# Nanobody replacements against arsenate reductase from Flavobacteriales

Target, arsenate reductase: MVNTVFYIKTCDTSRKIIKDFGLIHGFNLREVKSKQITEGELEELAQMAGSFEALFSRRSRAFTQKNLKGQKLTESQLKALILEEYTFLKRPVVVHNNQIFIGSSSKEKEKLSAALKA

Starting nanobody, numbered sequentially along the chain: QVQLQESGGGLVMTGGSLRLSCAVSGRTSSTYSMAWFRQAPGKEREFVSGMGPSGLLTYSADSVKDRFTISRDKTKNTVYLQMNSLKPEDTAVYYCAALKSAYRRELYKAEEYDYWGQGTQVTVSS

Modelled complex:
Amino acid sequence: MVNTVFYIKTCDTSRKIIKDFGLIHGFNLREVKSKQITEGELEELAQMAGSFEALFSRRSRAFTQKNLKGQKLTESQLKALILEEYTFLKRPVVVHNNQIFIGSSSKEKEKLSAALKA
Amino acid sequence: QVQLQESGGGLVMTGGSLRLSCAVSGRTSSTYSMAWFRQAPGKEREFVSGMGPSGLLTYSADSVKDRFTISRDKTKNTVYLQMNSLKPEDTAVYYCAALKSAYRRELYKAEEYDYWGQGTQVTVSS
Repeated sequence: MVNTVFYIKTCDTSRKIIKDFGLIHGFNLREVKSKQITEGELEELAQMAGSFEALFSRRSRAFTQKNLKGQKLTESQLKALILEEYTFLKRPVVVHNNQIFIGSSSKEKEKLSAALKA
Repeated sequence: QVQLQESGGGLVMTGGSLRLSCAVSGRTSSTYSMAWFRQAPGKEREFVSGMGPSGLLTYSADSVKDRFTISRDKTKNTVYLQMNSLKPEDTAVYYCAALKSAYRRELYKAEEYDYWGQGTQVTVSS
């Protein structure tokens, strides 16, 4: 996968990370609300992340409204849910030289910053 | 390449319950959207309840959402429609339908579905 940022253009957190880390330059900016993530893209991300669970957001309104809380979800189910509903993908997802960085935690931002300097 | 067979229809009194089954056979990937539709005499086929490819995201028409529940048993390749608190207006032929790889499709529209069963009659008497 080329260097890519998976994000939603209405997500302030994702836009701030793109701006603060200068990801406009040298990255494919992949907006997933307007163009749904493909199964192939998601499979590549999961291989880098080690699981679909690592990519899955339990914070979406769809998760609460569909009463999924408390259910044990298999990897296959998590994959299918992300493909069904884009808000189940954690954001942003940054791919840099086949390394993946997921979300906006301080720890993850530090890892991303260090990777960009190398 | 998918075949659908409904069963479980019949005659039931107002207020009663019935469970419809839809056996799914043929070549299978594990990712079909499934739905139940119904058609009363002289009326158009209407959406009842549906389920996305994961089996976890379900949808129901407002007229039935508190009374009907769609579910799936993956080990038996069977989709169910549990119908409670039945009313005479629920009288119809009930059809099971499937849509291959239907991520972010309009699951309420009958024309979106590729495979259909032959239907099972449900009659609710006063």

All structures and binding effects described here were computed, not measured.

## Round 1: L57→I

The nanobody's L57, in CDR2, was replaced with isoleucine. Its contacts were unknown, because the starting design could not be placed reliably on the target.

The variant was predicted to bind worse, and the starting design remained the baseline. Its placement was equally uncertain, so no contact could explain the difference.

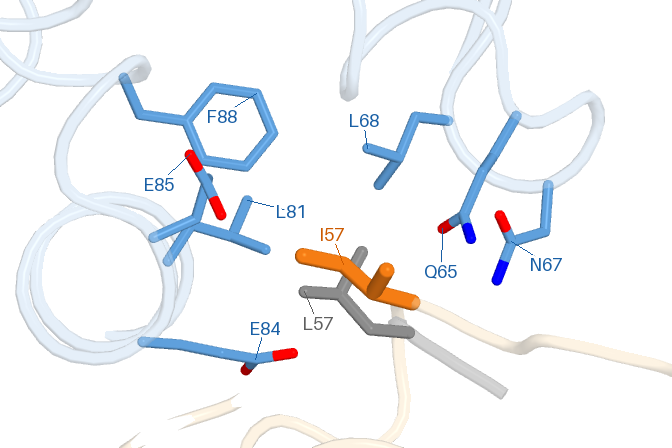
L57→I near target residues Q65, N67, L68, L81, E84, E85 and F88, with the old side chain gray, the new one orange and the target's residues blue. Here and below, any dashes link polar atoms that lie close in one sampled model; the text counts only contacts that most of the models share.

## Round 2: T58→Y

Next, the neighboring T58, also without known contacts, gave way to tyrosine.

This design was predicted to bind better and became the baseline. It took up a definite position on the target, with Y58 grazing the target's N67. So light a contact hardly explained the gain.

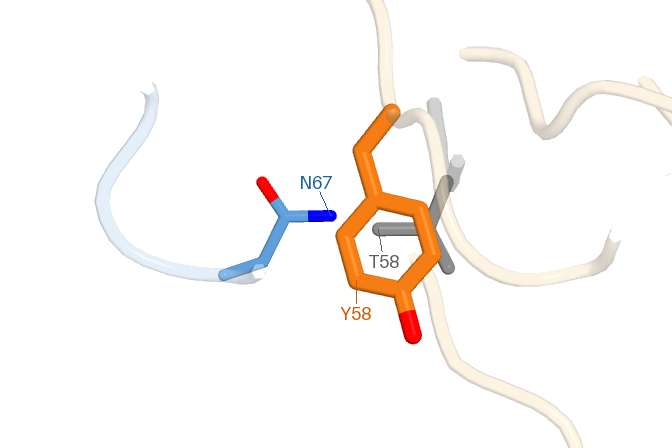
T58→Y beside the target's N67.

## Round 3: G52→L and P53→R

Two adjacent CDR2 residues changed together. G52 had only brushed the target's helical residue E84, while P53 had rested against it.

Predicted binding was far worse, and both replacements were discarded. The nanobody no longer had a dependable placement. Arginine might seem a natural partner for glutamate, but losing the rigid proline may have loosened the loop. This round alone could not separate the two replacements.

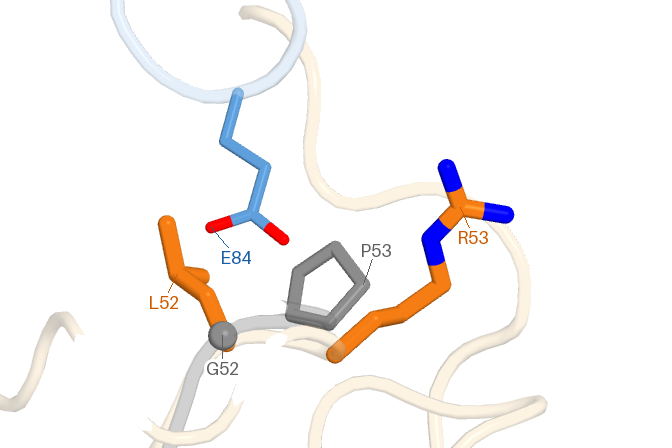
G52→L and P53→R with the target's E84.

## Round 4: G52→L and A102→P

The leucine at 52 was tried again, now with a proline in CDR3. Both G52 and A102 had made only glancing contact with the target's E84.

The pair was predicted to bind better, and both entered the baseline. L52 lay against E84, while P102 had no consistent partner. Elsewhere, the nanobody's P53 and L57 stopped leaning on E84, and its Y59 lost a hydrogen bond to that residue.

Leucine may have covered the glutamate's nonpolar stem as glycine could not, though the gain belonged to the pair. The result also made P53→R the likelier cause of the loss in round 3.

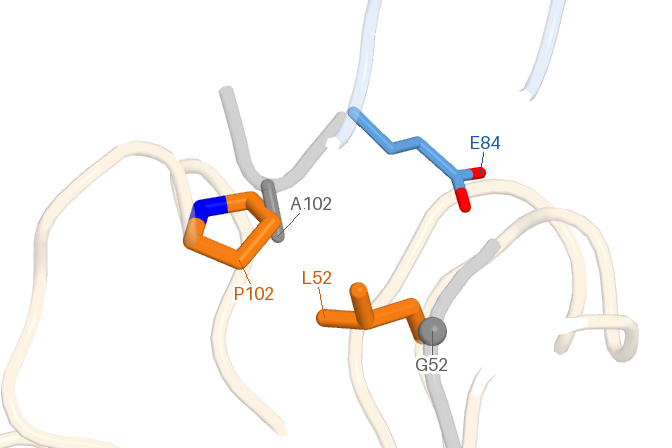
G52→L and A102→P with the target's E84.

## Round 5: Y58→T and A110→P

Position 58 returned to threonine, and A110 in CDR3 became proline. By now the backbone of Y58 formed a hydrogen bond to the target's K66, whereas A110 had no lasting target contact.

The design was predicted to bind better and was carried forward. T58 kept the backbone bond, which needed no tyrosine ring, and P110 stayed clear of the target. The nanobody's P53 regained its contact with the target's E84. The new proline may have steadied CDR3, but its effect was not isolated.

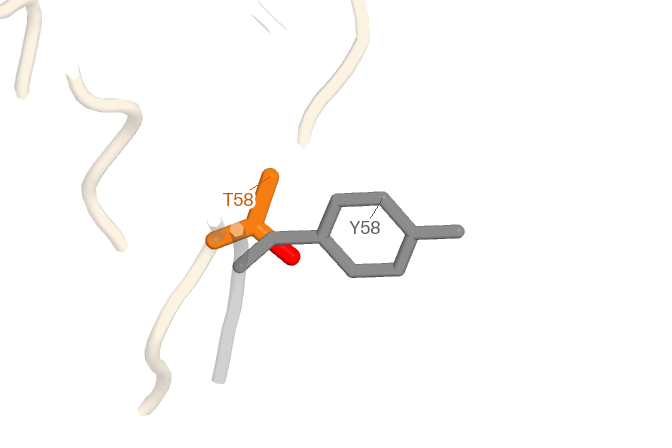
Y58→T, with no target residue close enough to be drawn.

## Round 6: S54→M and Y103→R

In CDR2, S54 had hydrogen-bonded to the target's E84 through both backbone and side chain. In CDR3, Y103 had rested on Q36, in a target loop. They became methionine and arginine, respectively.

This combination was predicted to bind far worse and was dropped. No reliable binding position remained. Methionine lacks serine's hydroxyl and arginine lacks tyrosine's aromatic ring, so either loss could have mattered.

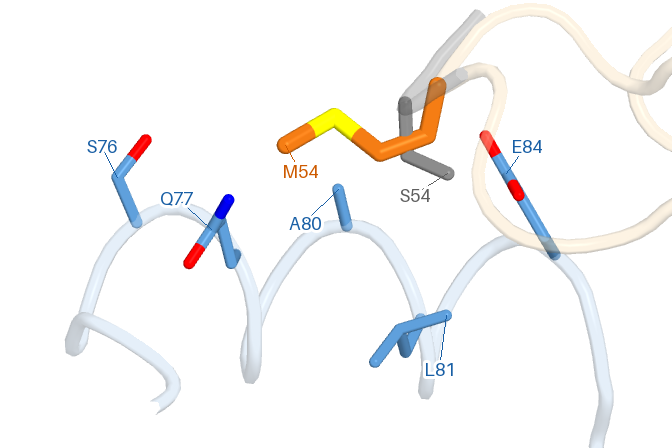
S54→M among target residues S76, Q77, A80, L81 and E84.

## Round 7: P53→K and P102→A

The nanobody's P53 became lysine and its P102 reverted to alanine. In this baseline, both prolines sat against the target's E84.

With these replacements the nanobody was predicted to bind worse, so the baseline stood. K53 only skimmed E84, and A102 lightly met the target's L83 and E84. Close contacts had become loose ones, and the positive charge brought no evident compensation.

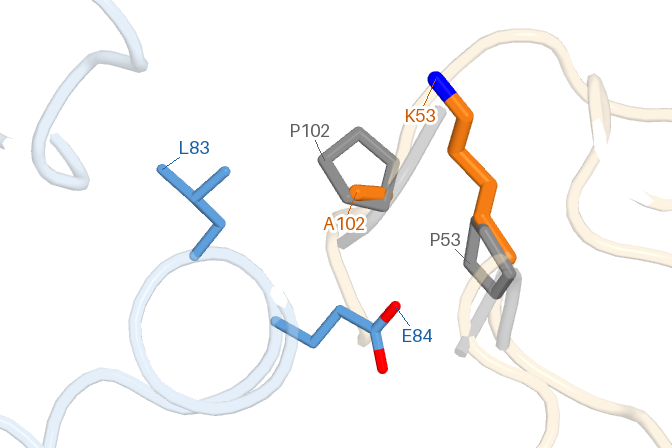
P102→A and P53→K near the target's L83 and E84.

## Round 8: L56→Y

L56 in CDR2, which had nestled against Q77 and L81 on a target helix, was replaced with tyrosine.

The variant was predicted to bind far worse, and leucine stayed. The model could no longer place the nanobody with confidence. This spot probably suited a compact nonpolar side chain better than a longer ring with a polar tip.

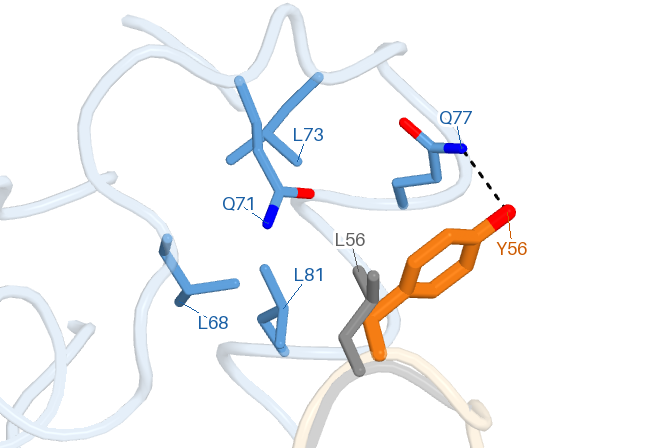
L56→Y among target residues L68, Q71, L73, Q77 and L81.

## Round 9: S54→G and Y103→L

Glycine replaced S54, the hydrogen-bonding partner of the target's E84, and leucine replaced Y103, which had lain against the target's Q36.

Far worse binding was predicted, and neither replacement was kept. The placement again became uncertain. As in round 6, the serine hydroxyl and the aromatic ring disappeared together, suggesting that at least one was important without showing which.

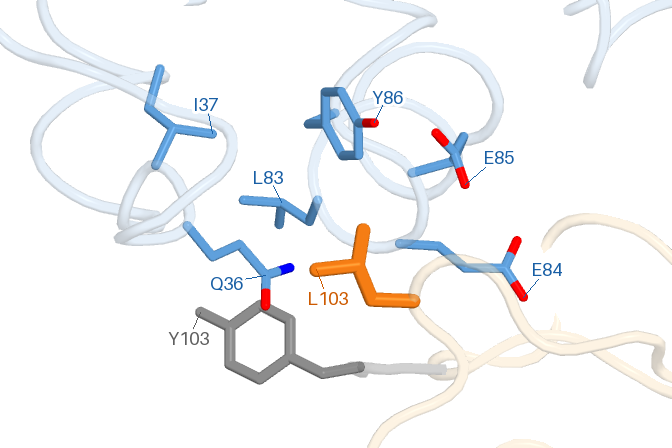
Y103→L near target residues Q36, I37, L83, E84, E85 and Y86.

## Round 10: P53→L

This time P53, which sat against the target's E84, was changed alone, to leucine.

On its own, the replacement was predicted to bind far worse, and it was set aside. No dependable pose survived. Since leucine is also nonpolar, proline probably contributed through its compact ring and its restraint on the CDR2 backbone. That reading also fitted the losses with arginine and lysine.

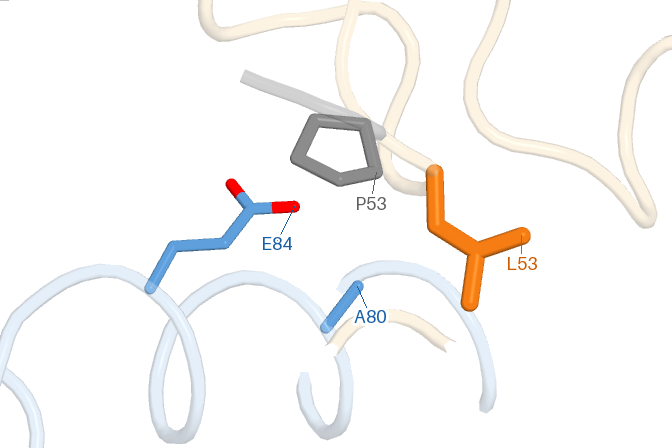
P53→L beside the target's A80 and E84.

## Round 11: L52→I and P53→D

L52 and P53, both in close contact with the target's E84, became isoleucine and aspartate.

The pair was predicted to bind far worse, leaving the baseline unchanged. The binding position could not be established. Losing the proline may have been enough, and aspartate also risked repelling E84. Isoleucine's own effect remained unknown.

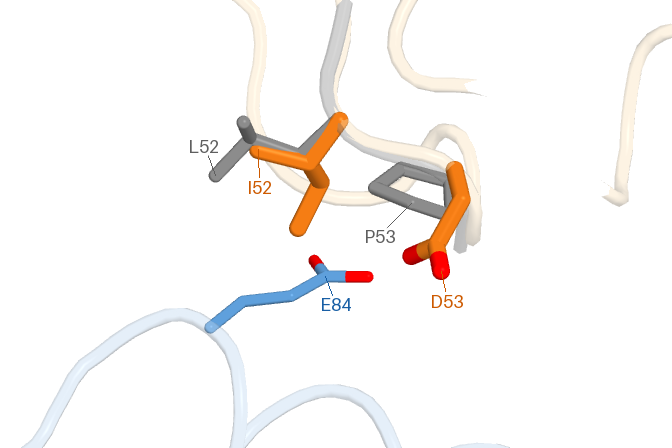
L52→I and P53→D near the target's E84, with the variant laid onto the earlier design's pose.

## Round 12: P102→R and E112→S

In CDR3, arginine replaced P102, which had leaned on the target's E84. Serine replaced E112, which had no persistent target contact.

The resulting nanobody was predicted to bind better and became the baseline. R102 settled against the target's L83, while S112 remained out of contact. Arginine's long stem may have supplied a nonpolar surface for that leucine. Both replacements also made the nanobody more positive, which could suit this acidic region, although R102 showed no salt bridge. Neither could be credited alone.

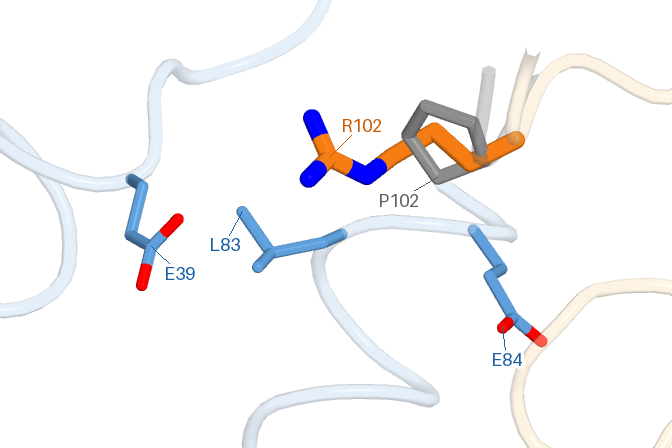
P102→R near target residues E39, L83 and E84.

## Round 13: L52→D and L57→F

Two CDR2 leucines were replaced, L52 with aspartate and L57 with phenylalanine. L52 had covered the target's E84, and L57 had fitted against the target's K66, L81 and F88.

Binding was predicted to be far worse, so both leucines were retained. The variant lacked a trustworthy placement. Aspartate would have put a negative charge beside E84, and phenylalanine may have been the wrong shape for the space L57 filled. Either could account for the loss.

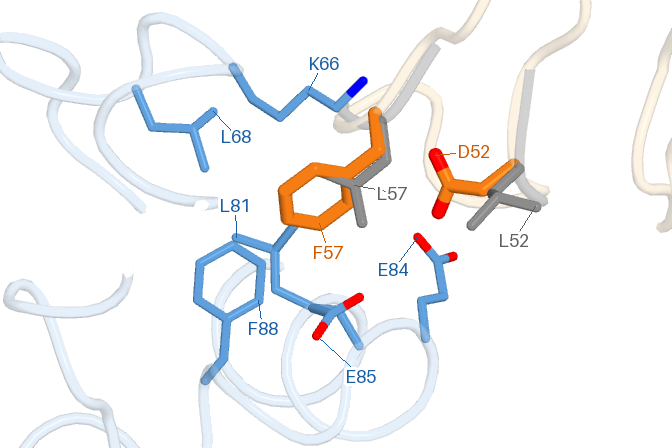
L57→F and L52→D near target residues K66, L68, L81, E84, E85 and F88, with the variant laid onto the earlier design's pose.

## Round 14: Y59→W and R102→N

Y59 in CDR2, which had lain along the target's K66, became tryptophan. R102, which had rested on the target's L83, became asparagine.

The variant was predicted to bind far worse and was not adopted. W59 still lay against K66, but N102 only brushed the target's Q36, L83 and E84. The shorter, uncharged residue at 102 seemed the likelier cause, though a cost from the larger ring could not be excluded.

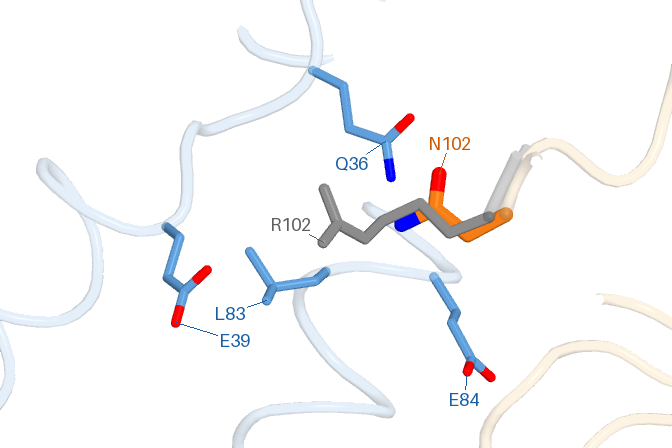
R102→N near target residues Q36, E39, L83 and E84.

## Round 15: L56→N

Asparagine replaced L56, whose side chain had sat against the target's Q77 and L81.

This nanobody was predicted to bind far worse, and the baseline held. Its position on the target became uncertain. Asparagine is close to leucine in shape but polar, so together with round 8 the result suggested that the site needed both modest size and nonpolar character.

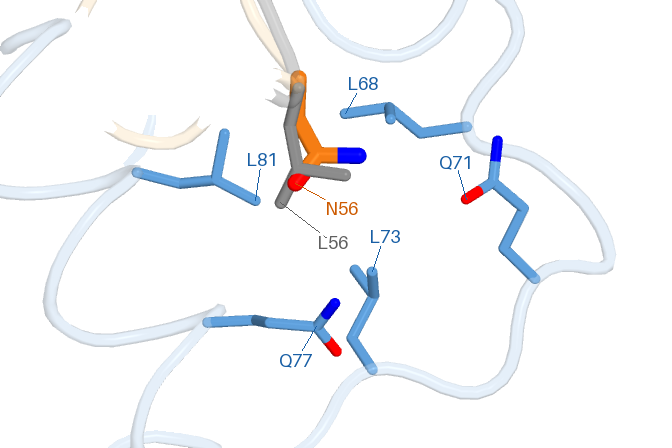
L56→N among target residues L68, Q71, L73, Q77 and L81.

## The resulting design

The best design came from round 12 and was predicted to bind far better than the start, with moderate confidence in the modelled interface. It carried G52→L, A102→R, A110→P and E112→S, with position 58 back at threonine.

Final sequence: QVQLQESGGGLVMTGGSLRLSCAVSGRTSSTYSMAWFRQAPGKEREFVSGMLPSGLLTYSADSVKDRFTISRDKTKNTVYLQMNSLKPEDTAVYYCAALKSRYRRELYKPESYDYWGQGTQVTVSS

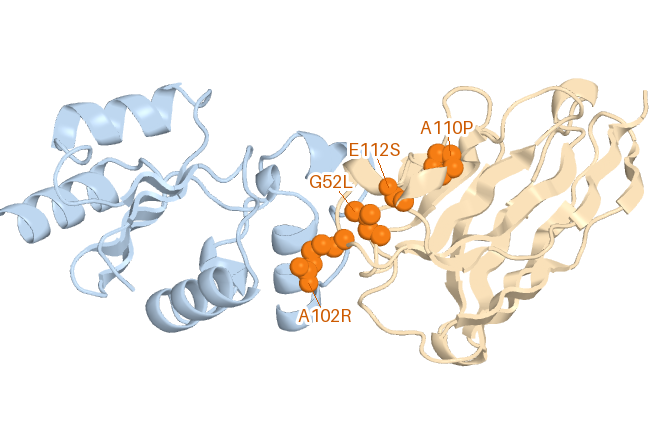
The whole final complex, with the target pale blue, the nanobody pale orange and the side chains that differ from the start as orange spheres.

## What this target wants from a binder

The predictions favored an interface carried mainly by CDR2. Around the target's E84, they favored leucine at nanobody position 52, proline at 53 and a hydrogen-bonding serine at 54. Leucines at 56 and 57 suited the patch around the target's L81, with 56 also meeting Q77 and 57 meeting K66 and F88. The target's K66 took a backbone hydrogen bond from nanobody position 58 and an aromatic contact from Y59.

In CDR3, the favored design set a long arginine at 102 against the target's L83 and a tyrosine at 103 against its Q36. The nanobody's P110 and S112 came along without direct contacts.

The clearest things to avoid were replacing the nanobody's P53 and putting a bulky or polar residue at 56, since single replacements at those positions were predicted to bind far worse. Paired replacements also argued, less firmly, against acidic residues beside the target's E84, a short polar residue at nanobody position 102, and giving up S54 and Y103.